# Edits to a minibinder against a PRD domain-containing protein

The target was a PRD domain-containing protein from Faecalibaculum rodentium.

Target sequence: MLLWLKYTKYYIFNSATDRRKYMDRFQILLESGVIGQGTWEKTETVRTMLEQQLAPGDTLEMLLIHYAMALERQRRQEEIPALEAAVISEVMQDPRYQAASQLLSRIETETQCSFPVPEQQYLLVHLVNLMPA

Starting binder sequence: GPEDELRVERKTARFTASDGLELPLDLILVSRAGELNVFVSIAGEYFEQNPDLSPEELEEYEEEVVYELVEAIREMARERGYELENVIIEVHN

Predicted complex (target, then binder):
Amino acid sequence: MLLWLKYTKYYIFNSATDRRKYMDRFQILLESGVIGQGTWEKTETVRTMLEQQLAPGDTLEMLLIHYAMALERQRRQEEIPALEAAVISEVMQDPRYQAASQLLSRIETETQCSFPVPEQQYLLVHLVNLMPA
Amino acid sequence: GPEDELRVERKTARFTASDGLELPLDLILVSRAGELNVFVSIAGEYFEQNPDLSPEELEEYEEEVVYELVEAIREMARERGYELENVIIEVHN
Repeated sequence: MLLWLKYTKYYIFNSATDRRKYMDRFQILLESGVIGQGTWEKTETVRTMLEQQLAPGDTLEMLLIHYAMALERQRRQEEIPALEAAVISEVMQDPRYQAASQLLSRIETETQCSFPVPEQQYLLVHLVNLMPA
Repeated sequence: GPEDELRVERKTARFTASDGLELPLDLILVSRAGELNVFVSIAGEYFEQNPDLSPEELEEYEEEVVYELVEAIREMARERGYELENVIIEVHN
């Protein structure tokens, strides 16, 4: 029962100052070289698409970070472990799974990318959590 | 001017949690105009020291240690005179 520790997680802490209004998180990742220009552009495309139907907030930010880092791992040919079968089975039984799966497909189509299965599984976890109940 | 210059430092470090857990950290420190942003990468296996914990207890433990780490980063930023803006912590497997 260590399934939740088996996949990559991101923790995001924001300590507001007046100057943070001139620097945003993804601009910082781009300028520091953590993500490339293409990744930044695709991530902003996904943000724009998702904000048309989903509220901004921490859950959306976690998805966008994961999406961007998945693209960077793909560019570097880095792999992550797939979710354990029991975890992915639970995700696939969620009533929101079909909508989340369709949204992932739209994301891949709109940004002209095709993620390997482990990355798709991680993104589906985030997308299911974003979908309205 | 030089205050607009983005500075990036990539380093490794160790963090010792209050219970003695040692975490190797991969850090990216990004500063400009006195503001600091920190990206941290940690191998998730280091949180699995106690085999008696349930998955839920391990998740809570990881979160507690991550909060301690964030406080240490805030202290470091304050000591160095930075305004800490963002901390992003990746726990990978």

Every structure and outcome described here was a computed prediction, not an experimental measurement.

1. Arg10 to Met with Ala33 to Trp was predicted to reduce affinity sharply relative to the starting design. On the binder's first strand, Arg10 had hydrogen-bonded to the backbone of target Ser32, which a methionine side chain cannot replicate. Loop residue Ala33 had made no lasting contact. The candidate could not be placed reliably, so either edit might have been responsible.

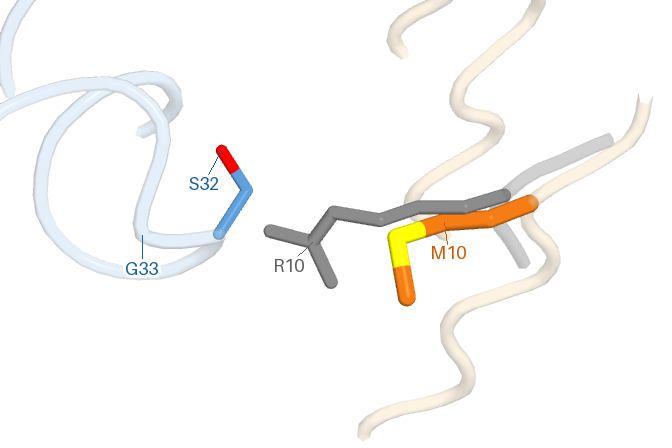
Arg10 to Met on the earlier pose near target Ser32 and Gly33, with the old side chain gray, the new one orange and target residues blue. Dashes in these pictures mark polar contacts in a single prediction; only those that persist from model to model count as bonds in the text.

2. Arg10 to Gln, Glu35 to Asp and Glu85 to Lys weakened predicted binding. No dependable complex emerged. Glutamine may have been too short to reach target Ser32, and Lys85 brought positive charge to a loop that bonded to the backbone of target Ser15, near several basic residues. Glu35 had only grazed target Met23.

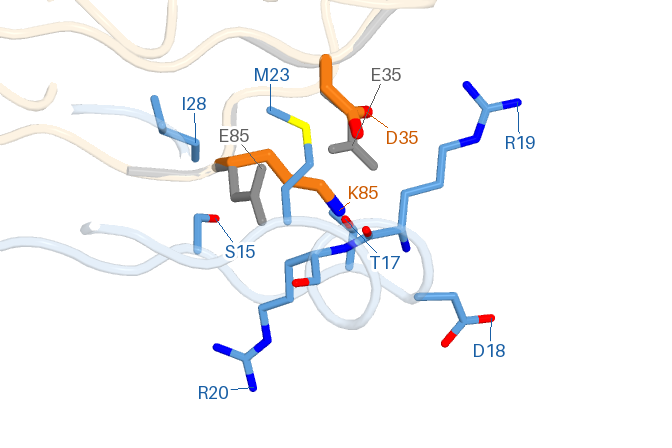
Glu85 to Lys and Glu35 to Asp on the earlier pose, with target Ser15, Arg19, Arg20 and Met23.

3. For Phe39 to Tyr, Val91 to Pro and Asn93 to His, the predicted change in binding was a decrease. The binder's fourth strand had paired with a target strand, and Pro91, lacking an amide hydrogen, lost the backbone bond to target Lys9. The binder shifted, and its Glu62 let go of target Lys9 and Tyr11. His93 traded target Lys6 and Tyr7 for Ile80, while Tyr39 rested against target Leu29.

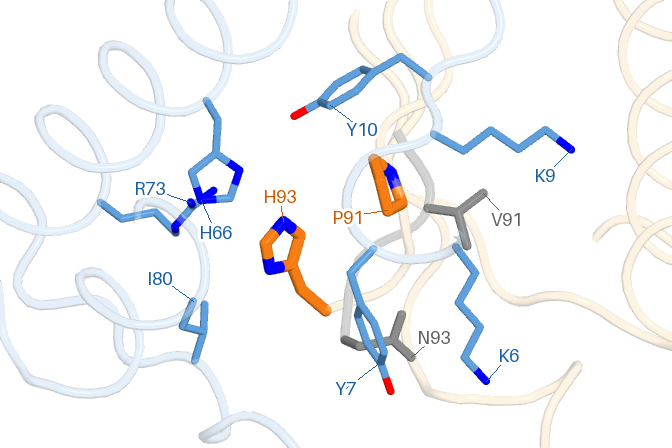
Val91 to Pro and Asn93 to His, with the old binder overlaid on the new pose near target Lys6, Tyr7, Lys9 and Ile80.

4. Modelling of Leu53 to Phe, Val66 to Ile, Glu85 to Leu and Asn86 to Glu gave greatly improved binding, and this candidate became the current lead. On the fourth strand, Glu86 replaced a hydrogen bond to target Arg25 with a salt bridge and also lay against target Ile12 and Asn14. That charge pairing seemed the likeliest cause. Ile66 and Leu85 kept their predecessors' contacts, and Phe53 made no steady ones.

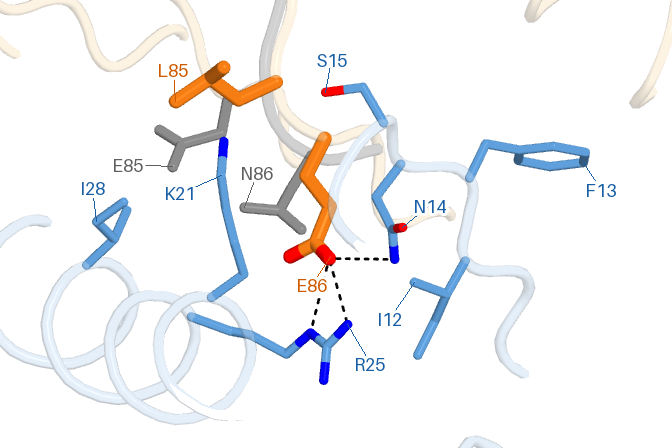
Glu85 to Leu and Asn86 to Glu beside target Ile12, Asn14, Ser15 and Arg25.

5. The verdict on Arg10 to Gly, Glu86 to Ile and Val91 to Leu was much poorer predicted binding. The complex was too uncertain to interpret. The edits removed the side chains that bonded to target Ser32 and Arg25, and enlarged the residue against target Tyr11, so there were several plausible causes.

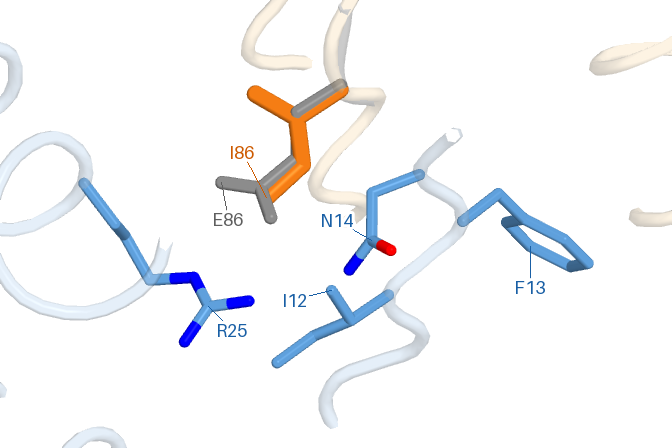
Glu86 to Ile on the earlier pose, with target Ile12, Asn14 and Arg25.

6. Ile28 to Thr with Leu85 to Glu brought a predicted gain in complex formation, and both edits were carried forward. On the second strand, Thr28 settled against target Val34, which isoleucine had only brushed. The restored Glu85 kept the backbone bond to target Ser15 and added contact with target Lys21, a plausible partner for an acid.

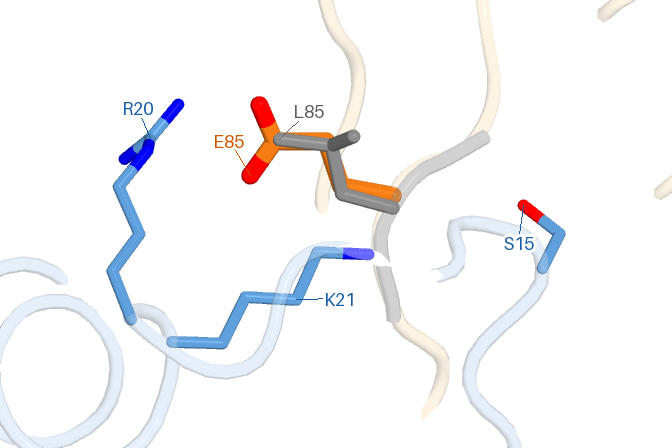
Leu85 to Glu near target Ser15, Arg20 and Lys21.

7. Thr16 to Lys, Thr28 to Val, Glu86 to Asn and Glu90 to Phe were expected to reduce affinity greatly against the current lead. No convincing arrangement was found. Two acids left the fourth strand together: Glu86, paired with target Arg25, and Glu90, which had paired with target Arg73 and hydrogen-bonded to target Tyr10. Their loss probably mattered more than the change at Thr16, which had no regular partner.

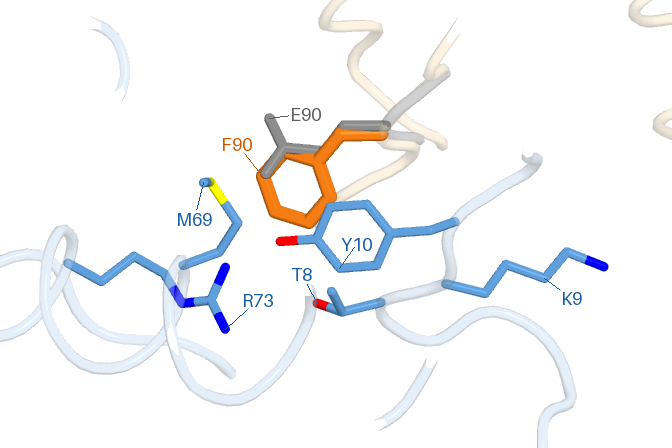
Glu90 to Phe among target Thr8, Tyr10, Met69 and Arg73.

8. Thr28 to Tyr with Glu86 to Val severely weakened predicted binding, leaving the binder's position unresolved. Valine could supply neither the salt bridge to target Arg25 nor the hydrogen bond that Glu86 had made to target Asn14. Tyrosine may also have been too bulky beside target Val34.

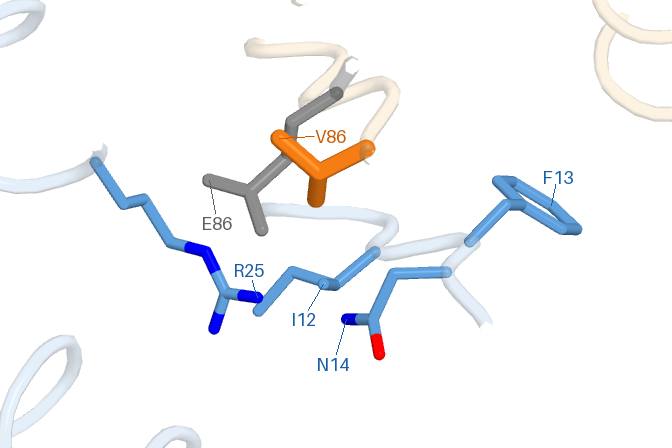
Glu86 to Val with target Ile12, Asn14 and Arg25.

9. With Leu25 to Ala, Leu84 to Asp, Glu85 to Arg and Glu86 to Asp, computed binding showed a large decrease. There was no trustworthy complex to inspect. Arg85 reversed the charge beside target Lys21, and Asp86 may have fallen short of target Arg25. The two leucines had had little to do with the target, but might have supported the binder's fold.

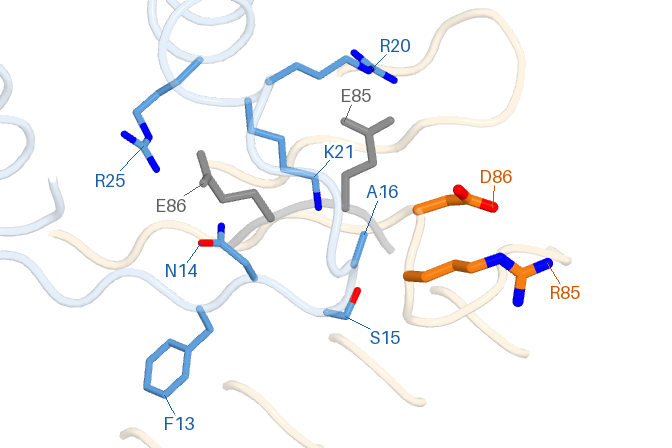
Glu85 to Arg and Glu86 to Asp on the earlier pose, near target Ser15, Lys21 and Arg25.

10. The model returned strongly impaired binding for Glu63 to Tyr with Glu86 to Leu. On the helix, Tyr63 lay against target Tyr11 as glutamate had. Leu86 still touched target Arg25, but the salt bridge and the bond to target Asn14 were gone, suggesting that nonpolar contact could not substitute. Binder Thr28, Tyr67 and Ile88 also lost contacts.

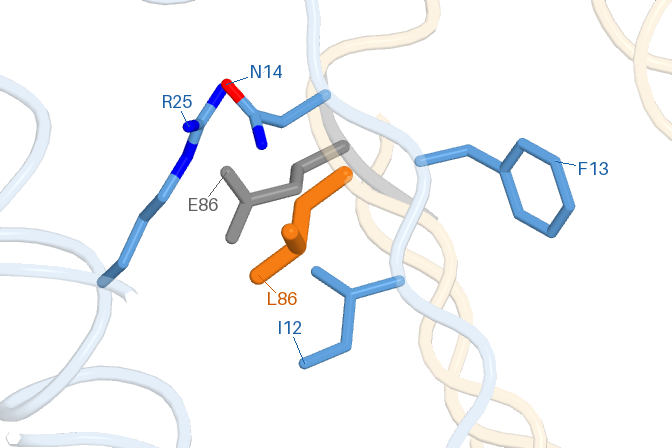
Glu86 to Leu next to target Ile12, Asn14 and Arg25.

11. Glu35 to Tyr, Glu62 to Asp and Ile89 to Val resulted in better predicted binding, and the candidate became the current lead. On the third strand, previously unengaged position 35 now met target Tyr22, as did binder Arg32 and Ala33, while binder Asn37 bonded to target Lys21. Val89 kept its backbone bond to target Tyr11 and nestled against that residue and target Phe13. These aromatic contacts apparently outweighed Asp62's loss of the bonds to target Lys9 and Tyr11.

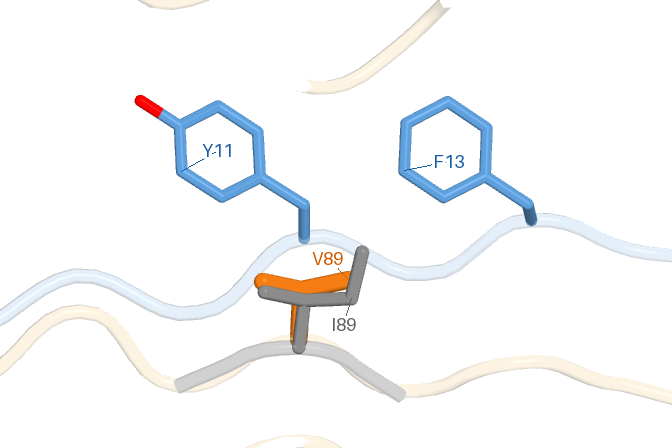
Ile89 to Val with target Tyr11 and Phe13.

12. Arg32 to Leu, Tyr35 to Phe, Glu56 to Tyr and Glu85 to Gln caused a large predicted loss in complex formation. The candidate found no reliable placement. Binder Arg32, Tyr35 and Glu85 had all touched target Tyr22, with Glu85 also bonding to its backbone, so three edits disturbed one patch. Glu56 had not engaged the target.

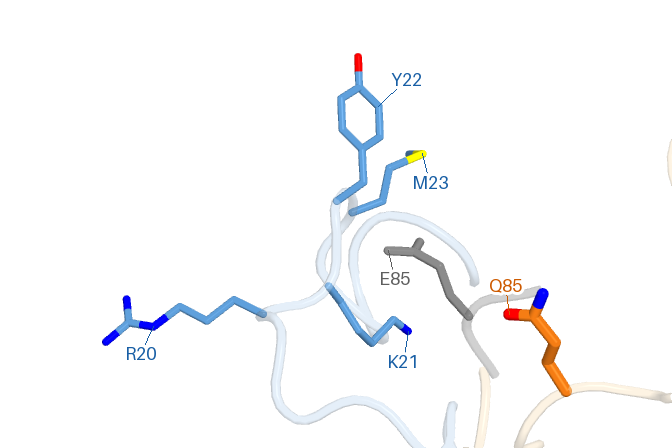
Glu85 to Gln on the earlier pose, beside target Lys21, Tyr22 and Met23.

13. Gly44 to Ala, Phe53 to Leu and Ile66 to Val were predicted to roughly preserve affinity, and the current lead was retained. Val66 covered target Tyr11 and Phe13 just as isoleucine had, Leu53 stayed clear, and Ala44 grazed target Leu5. Binder Asp62 took over the salt bridge to target Lys9 from Glu59. Undoing two of the fourth candidate's edits at no evident cost pointed further to Glu86 as the source of that gain.

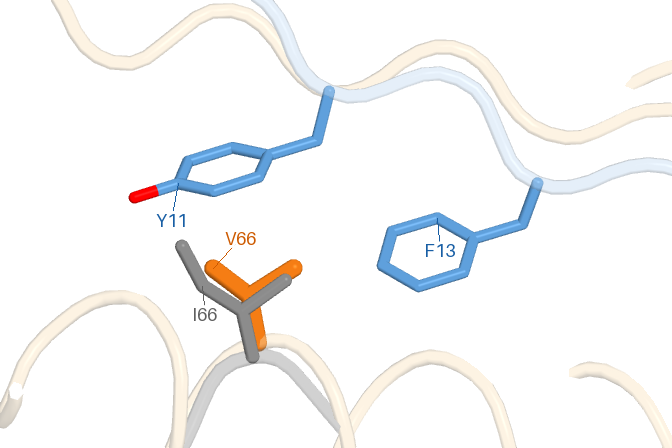
Ile66 to Val against target Tyr11 and Phe13.

14. Arg32 to Leu, Glu85 to Gln, Val91 to Phe and His92 to Val weakened modelled binding greatly, with no credible complex. The first two edits again altered the residues around target Tyr22, though their effects could not be separated. Phe91 may also have crowded target Tyr11, whereas His92 had scarcely reached target Thr8.

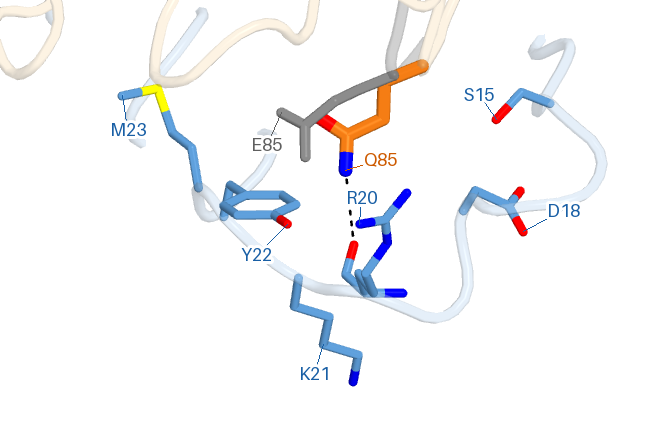
Glu85 to Gln near target Ser15, Lys21, Tyr22 and Met23.

15. For Asp4 to Asn, Gly44 to Arg, Arg74 to Gln and Glu85 to Asp, the predicted change was essentially none, so the current lead stood. Asp85 kept the bond to target Ser15, formed a salt bridge with target Lys21 and bonded to the backbone of target Tyr22 and Met23. Either acid therefore seemed to suit this loop. Arg44 reached target Lys6 and Tyr7 without net benefit, and Asn4 and Gln74 gave up only marginal contacts.

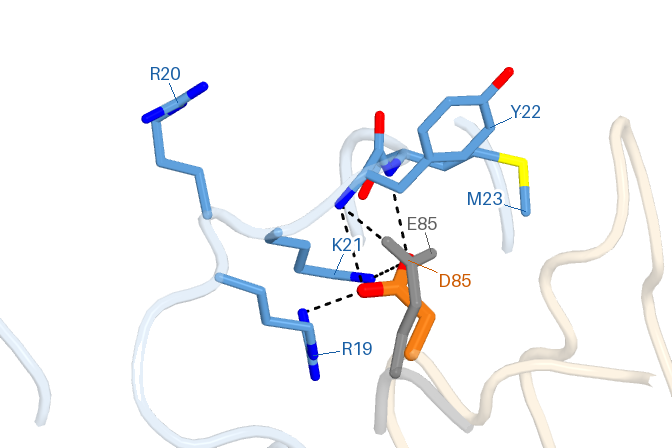
Glu85 to Asp with target Lys21, Tyr22 and Met23.

16. The prediction for Val89 to Ile with Glu90 to Phe was greatly impaired binding. Ile89 held the strand pairing but lost target Phe13. Phe90 lay against target Thr8 and Tyr10, without the hydrogen bond to Tyr10 or the salt bridge to target Arg73. Since earlier leads had tolerated Ile89, losing the acid was probably the larger cost.

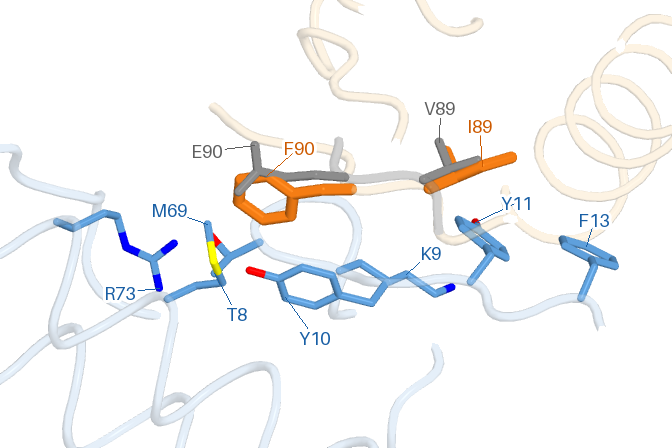
Glu90 to Phe and Val89 to Ile among target Tyr10, Tyr11, Phe13 and Arg73.

17. Tyr35 to Ser, Glu63 to Gln, Glu83 to Asn and Glu86 to Tyr ended in much poorer predicted binding. Ser35 lost target Tyr22, Asn83 lost a salt bridge to target Arg19, and Tyr86 lost those to target Lys21 and Arg25, resting on target Asn14 and Ile28 instead. Gln63 changed little. Perhaps for want of these anchors, the binder moved, and its Leu6, Val8 and Val30 left the target helix spanning Ile28 to Ser32.

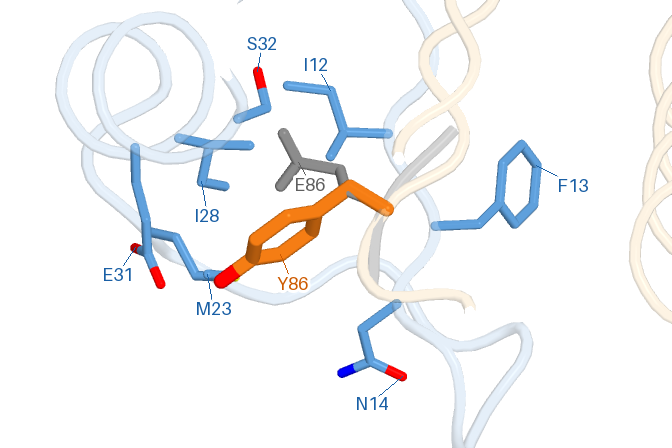
Glu86 to Tyr, with the old binder overlaid on the new pose near target Asn14, Ile28, Glu31 and Ser32.

The best design overall was the eleventh candidate, with a confidently modelled interface and far better predicted binding than the start. It carried Ile28 to Thr, Glu35 to Tyr, Leu53 to Phe, Glu62 to Asp, Val66 to Ile, Asn86 to Glu and Ile89 to Val.

Final binder sequence: GPEDELRVERKTARFTASDGLELPLDLTLVSRAGYLNVFVSIAGEYFEQNPDFSPEELEEYDEEVIYELVEAIREMARERGYELEEVIVEVHN

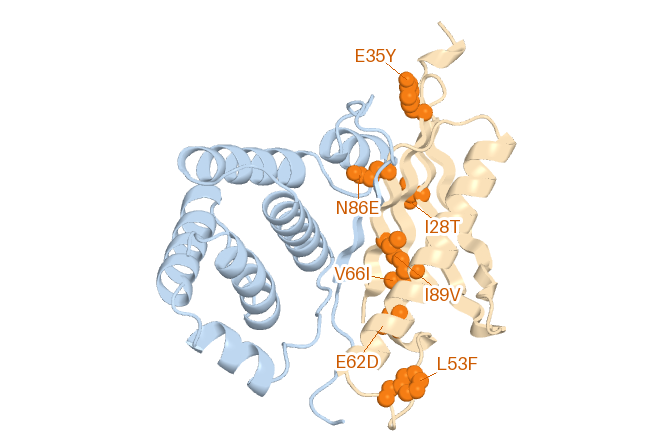
The final complex, with the target pale blue, the binder pale orange and side chains that differ from the start as orange spheres.

The predictions favored a binder strand whose positions 85, 87, 89 and 91 bonded to the backbone of target Ser15, Phe13, Tyr11 and Lys9. They also favored acids along that edge: Glu86 for target Arg25 and Lys21, Glu90 for target Arg73 and Tyr10, and Glu or Asp at 85. Every candidate that replaced Glu86 or Glu90 fared far worse, although none did so in isolation.

Hydrophobic side chains at binder positions 66, 67, 70, 89 and 91 covered target Tyr11 and Phe13, with Val or Ile both acceptable at 66. Binder Arg32 and Tyr35 held target Tyr22, while Leu6, Val8, Arg10 and Val30 met the target helix around Ile28 and Ser32. With the caution that edits always came in groups, the predictions argued against proline or larger residues at 91, positive charge at 85, replacing Arg10 or Arg32, and trading the strand's salt bridges for hydrophobic bulk.